The target was a carrier domain-containing protein from Methylomonas.

Target sequence: MENMMSMAVYLVIADTLDIDVDEIYPDSNLKQDLGMTSAVQHELDQSIMEMFNNFQVDFSRANTVRDVVQQIAKVTVH

Starting antibody Fv, numbered sequentially along each chain: VH: QVQLVQSGAEVKKPGASVKVSCKASGYTFTRYTIHWVRQAPGQGLEWMGYIYASSGNTKYAQNFQDRVTMTRDTSISTAYMELSRLRSDDTAVYYCARRPDLRTFKDGLDYWGQGTTVTVSS VL: DIVMSQSPSSLSASVGDRVTITCKSSQSVLLSHLNINLLAWYQQKPGKSPKLLIYWASNRESGVPDRFSGSGSGTDFTLTISSLQPEDFATYYCQQMKGSHTFGQGTKLEIK

All structures and binding changes described here came from a computational model assessing predicted interfaces, and none was measured.

Owing to heavy-chain R99Y, the complex was predicted to weaken relative to the starting design. This CDR-H3 arginine had formed a salt bridge with target D20, whereas the tyrosine made no lasting contact. Removing a positive partner for the aspartate was the likely cost, and the mutation was dropped.

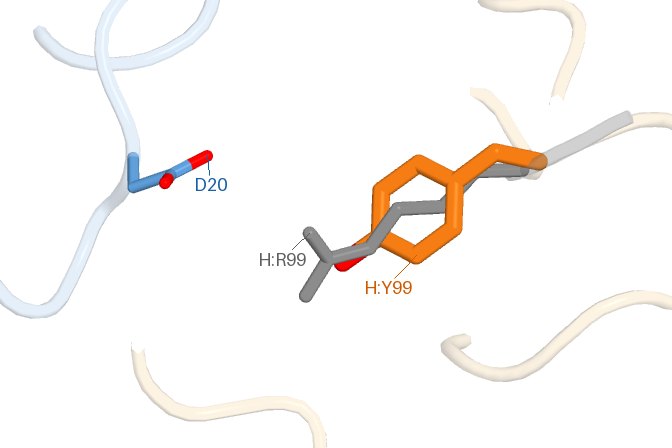
Heavy-chain R99Y beside target D20, with the old side chain in gray, the new one in orange and the target in blue. Each close-up shows one of several predicted models, with close polar atoms joined by dashes; a bond that most other predictions lack is treated as absent in the text.

Heavy-chain K59Y probably left the binder holding the target less tightly, by the model's estimate. In CDR-H2, the lysine had only grazed target D20 and E23, and the tyrosine found no stable partner. Light-chain H101 gained a hydrogen bond to target D20, but heavy-chain Y50 stopped packing against that residue. Even a loosely placed positive charge may have helped near these acids, and the lysine stayed.

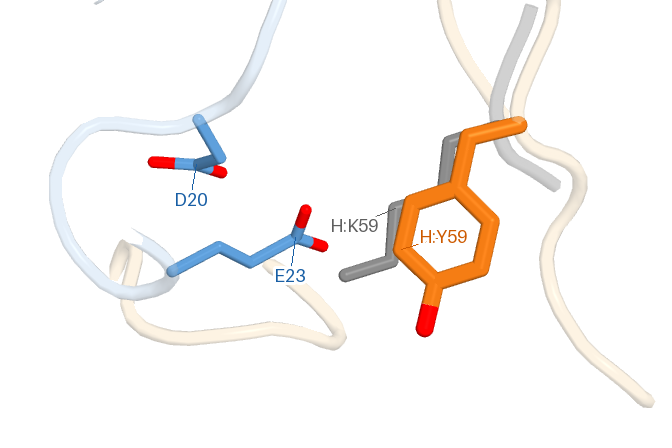
Heavy-chain K59Y with target D20 and E23.

Our model estimated that heavy-chain R103N greatly diminished binding. The CDR-H3 arginine had lain against target V12, D15 and M51, forming a salt bridge with D15 and a hydrogen bond to S47. Asparagine is short and polar, and may have suited this partly hydrophobic surface poorly. The variant could not be placed reliably, however, so its contacts were unknown, and it was set aside.

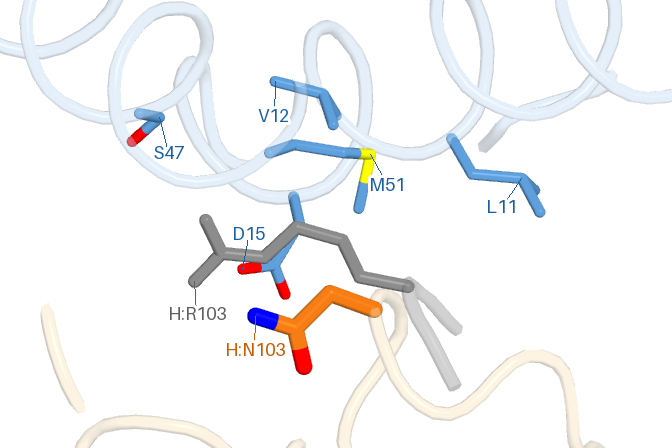
Heavy-chain R103N laid onto the earlier design's pose, with target L11, V12, D15, S47 and M51.

With light-chain K98Y, the complex was predicted to hold together much as before. Both lysine and tyrosine rested against target D22 from this CDR-L3 position, suggesting that the contact depended little on charge. The starting design remained the best design so far.

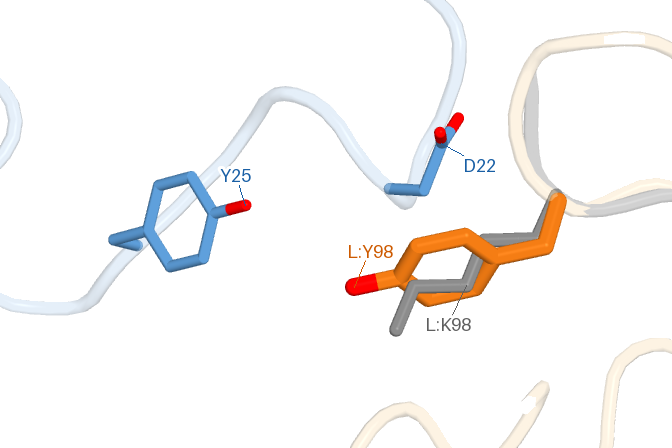
Light-chain K98Y with target D22 and Y25.

Light-chain L34Y left the binder gripping the target far less tightly, according to the prediction. The CDR-L1 leucine had packed against target Y10, and the model found no dependable arrangement for the tyrosine variant. A larger, more polar side chain may have fitted badly, though there were no contacts to confirm this. Leucine was retained.

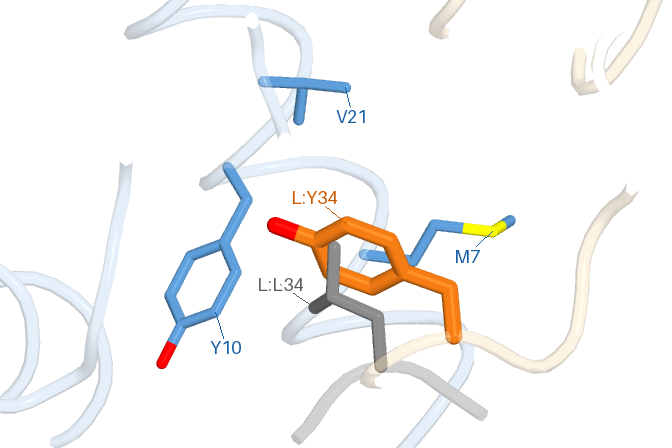
Light-chain L34Y with target M7, Y10 and V21.

Our model estimated that heavy-chain Y52H made little difference to binding. The CDR-H2 tyrosine had packed against target D18 and I19, with hydrogen bonds to the backbone of I19 and D20 and to the D20 side chain. Histidine kept only the packing against D18. The contacts did not explain why these losses cost so little, and the mutation was not carried forward.

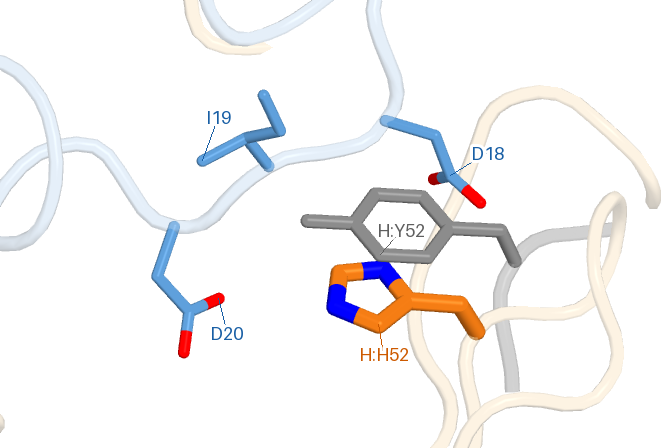
Heavy-chain Y52H with target D18, I19 and D20.

Owing to heavy-chain R99L, the modelled complex weakened. Leucine made no persistent contact in place of the salt bridge to target D20, and heavy-chain Y52 lost its hydrogen bond to that residue's backbone. An aromatic and an aliphatic replacement had now both fallen short, which pointed to the charge they lacked. Arginine stayed.

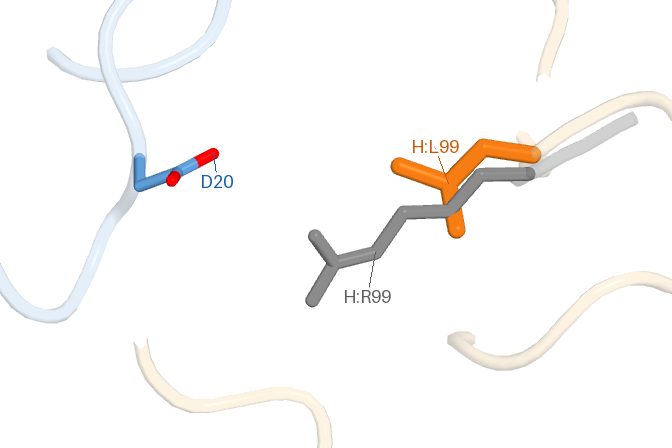
Heavy-chain R99L with target D20.

Light-chain I36L probably left the binder attached about as tightly, the model indicated. Either side chain at this CDR-L1 position lay against target M7. Methionine is flexible and hydrophobic, so it plausibly accommodated both isomers. The best design so far kept its isoleucine.

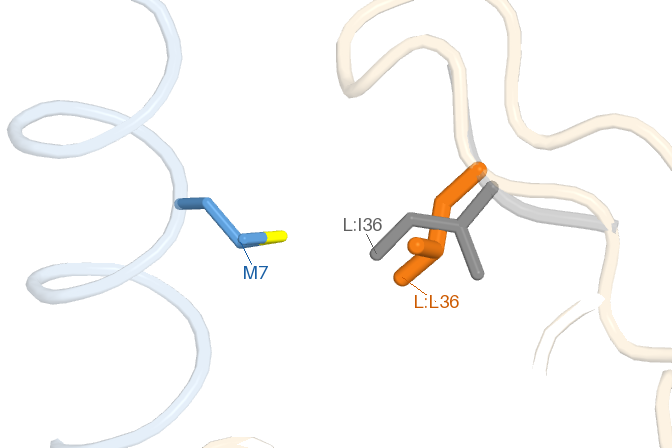
Light-chain I36L with target M7.

Our model estimated that heavy-chain S54K boosted binding. The CDR-H2 serine had hydrogen-bonded to target D18. Lysine instead packed along D18, hydrogen-bonded to the backbone of target T16 and formed a salt bridge with target E43, while heavy-chain S55 also settled against D18. Its length apparently brought a positive charge to an acid beyond the reach of serine. This variant became the best design so far.

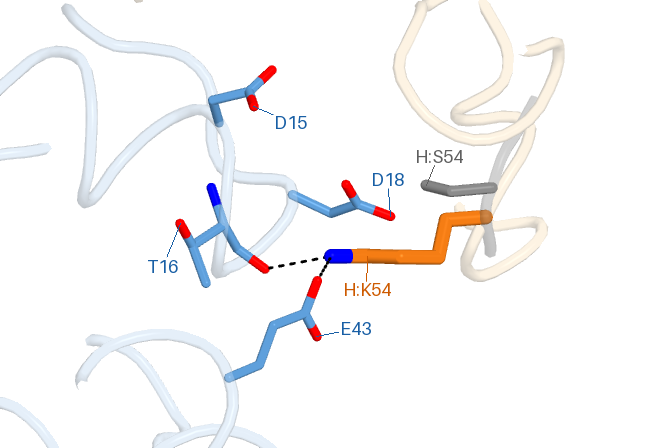
Heavy-chain S54K with target D15, T16, D18 and E43.

With light-chain L34Y, now made alongside heavy-chain K54, the complex was predicted to weaken. Tyrosine preserved the leucine's contact with target Y10, and also packed against target V21 and hydrogen-bonded to its backbone. However, heavy-chain L102 lost its packing against V21, as did heavy-chain S55 against target D18. The ring seemed to gain its contacts at the expense of other residues, and it was not kept.

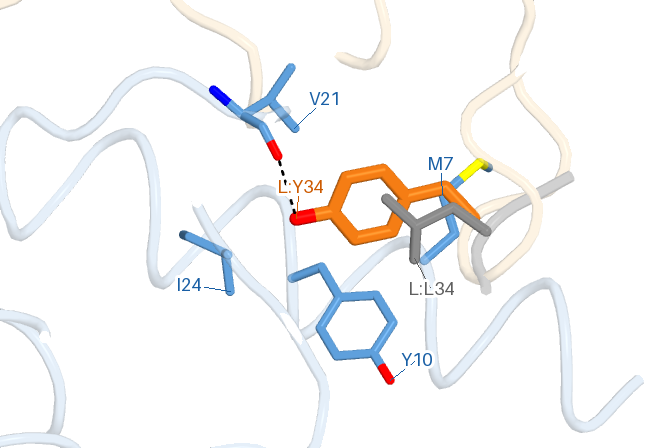
Light-chain L34Y with target M7, Y10, V21 and I24.

Heavy-chain F105Y probably loosened the binder's hold, by the model's estimate. In the best design so far, this CDR-H3 phenylalanine covered target M4, M7, A8 and L11, a hydrophobic helix face. Tyrosine added a hydrogen bond to the M4 backbone but lost the contact with A8. A hydroxyl is costly to strip of water, and the new bond may not have repaid that cost. Phenylalanine stayed.

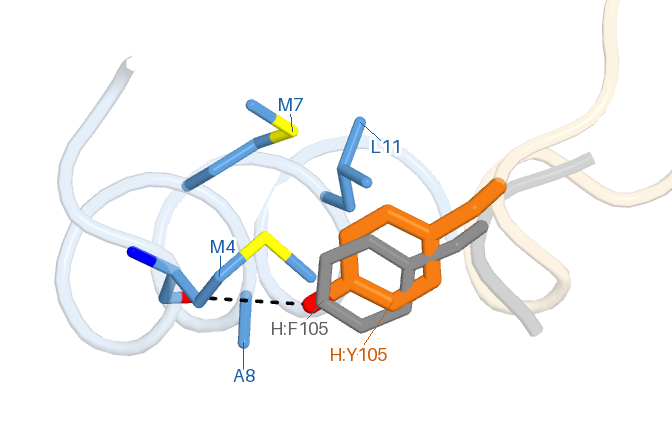
Heavy-chain F105Y with target M4, M7, A8 and L11.

Our model estimated that heavy-chain R103T left binding about the same. Threonine gave up the arginine's contacts with target D15, S47 and M51 but packed against L11 and V12, while heavy-chain R31 took up a salt bridge with D15. That compensation, together with threonine's methyl group, might explain why it fared so much better than asparagine, although the earlier variant also lacked heavy-chain S54K. Arginine was retained.

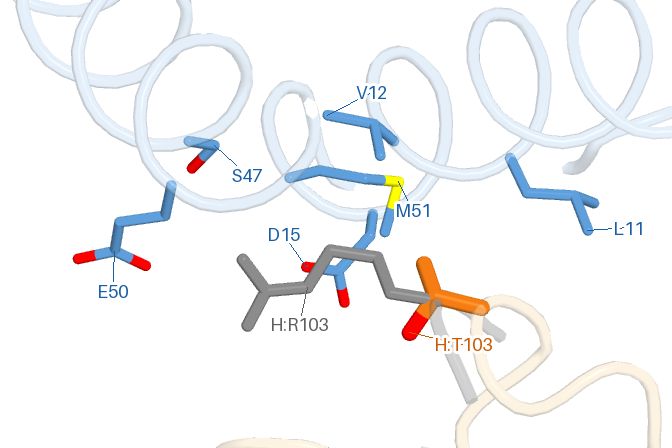
Heavy-chain R103T with target L11, V12, D15, S47, E50 and M51.

Owing to light-chain L31F, the computed complex weakened. The CDR-L1 leucine had sat against target V21 and D22, and phenylalanine extended this to Y10. Elsewhere, light-chain L38 gained contact with target D22, heavy-chain K54 traded packing for a salt bridge at target D18, and heavy-chain L102 lost contact with target V21. As with light-chain L34Y, a bulky ring may have disturbed the fit around V21, and the mutation was dropped.

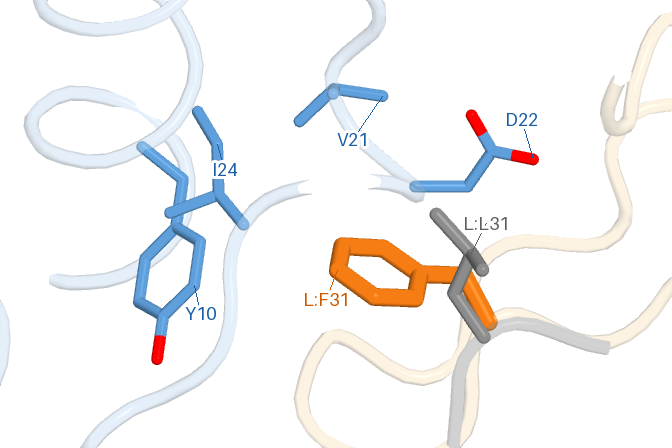
Light-chain L31F with target Y10, V21, D22 and I24.

Heavy-chain N57K probably left the binder holding the target more tightly, according to the prediction. The CDR-H2 asparagine had scarcely reached target D18, whereas lysine hydrogen-bonded to its backbone. Longer reach and another positive charge beside an acidic loop were both plausible reasons. The mutation joined heavy-chain S54K in the best design so far.

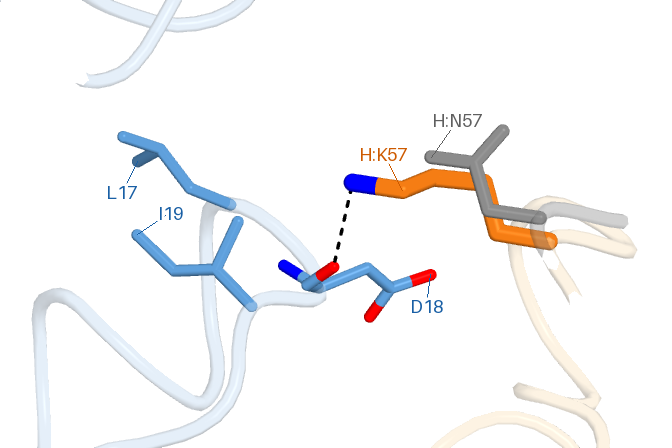
Heavy-chain N57K with target L17, D18 and I19.

Our model estimated that heavy-chain R31K did not appreciably change binding. From this CDR-H1 position, arginine and lysine alike only brushed target D15. The exchange preserved the charge at a marginal contact, which fitted the neutral result, and it was not adopted.

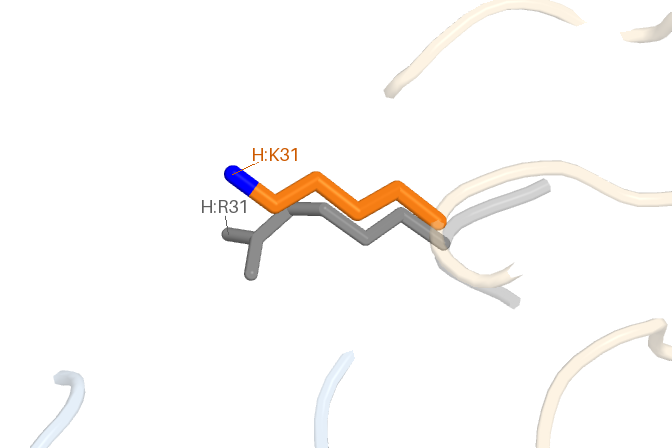
Heavy-chain R31K, with no target residue near enough to be drawn.

Owing to heavy-chain D101L, the complex was predicted to strengthen. The CDR-H3 aspartate had placed a negative charge close to target D15, and leucine packed against that residue instead. Heavy-chain L102 gained a hydrogen bond from its backbone to target D15, heavy-chain R103 gained packing against target L11, and heavy-chain K59 formed a salt bridge with target D20. Relief of the repulsion likely let the loop settle closer. This variant became the best design so far.

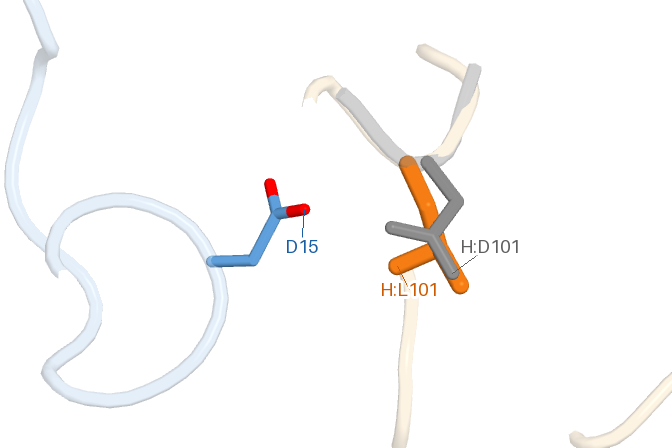
Heavy-chain D101L with target D15.

Light-chain L34I probably left the binder attached just about as tightly, the model indicated. Isoleucine kept the contact with target Y10 and added target M7, while heavy-chain R103 lost its salt bridge to target D15. The position appeared to tolerate an aliphatic side chain of leucine's size better than it had tyrosine. The mutation was not carried forward.

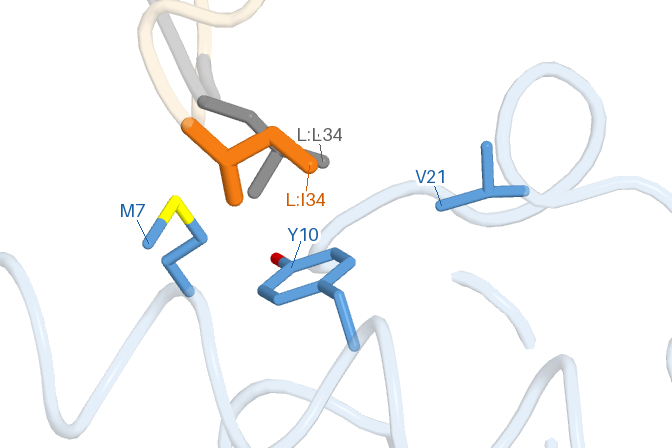
Light-chain L34I with target M7, Y10 and V21.

The best design overall carried heavy-chain S54K, N57K and D101L. It was predicted to bind far better than the starting design, and its interface was modelled with confidence.

Final sequence: VH: QVQLVQSGAEVKKPGASVKVSCKASGYTFTRYTIHWVRQAPGQGLEWMGYIYAKSGKTKYAQNFQDRVTMTRDTSISTAYMELSRLRSDDTAVYYCARRPLLRTFKDGLDYWGQGTTVTVSS VL: DIVMSQSPSSLSASVGDRVTITCKSSQSVLLSHLNINLLAWYQQKPGKSPKLLIYWASNRESGVPDRFSGSGSGTDFTLTISSLQPEDFATYYCQQMKGSHTFGQGTKLEIK

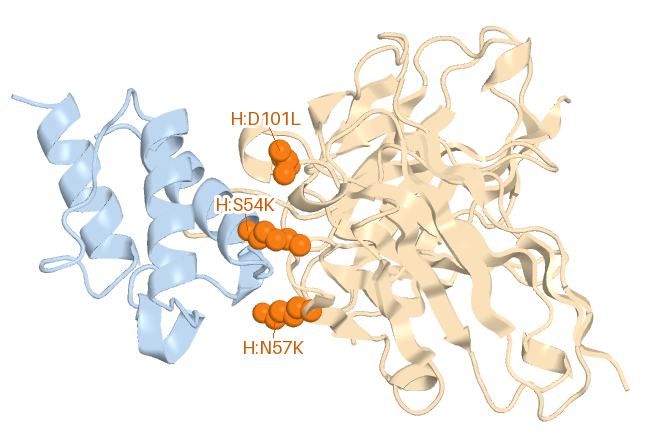
The whole final complex, with the target in pale blue, the binder in pale orange and the side chains that differ from the start as orange spheres.

Taken together, the predictions favored positive charges and hydrogen-bond donors facing the target's acidic residues. Lysines suited heavy-chain positions 54, 57 and 59, where they met target E43, the D18 backbone and D20, respectively. Heavy-chain Y50, Y52 and S55 lined the target loop from D18 to D20, with histidine tolerated in place of Y52. Arginine was preferred to tyrosine or leucine at heavy-chain position 99, although its salt bridge was absent from the final interface. Beside target D15, heavy-chain position 101 did better with leucine than with an acid, and position 103 accepted arginine or threonine.

On the target's hydrophobic surface, the predictions favored nonpolar side chains of matching size. Heavy-chain F105 covered the helix face from target M4 to L11, heavy-chain L102 spanned target L11 and V21, and light-chain W56 also met L11. Light-chain L31, L34, I36 and L38 supplied aliphatic packing around target M7, Y10 and V21, with leucine and isoleucine interchangeable at positions 34 and 36. Nearby, light-chain H33 lay against target Y10, Y25 and P26, and light-chain K98 and G99 met target D22.

The predictions argued against placing an acid next to target D15, removing the positive charges near target D20, using asparagine at heavy-chain position 103 or adding a hydroxyl to heavy-chain F105. They also disfavored the aromatic rings tried at light-chain positions 31 and 34, where extra local contacts came with lost packing elsewhere.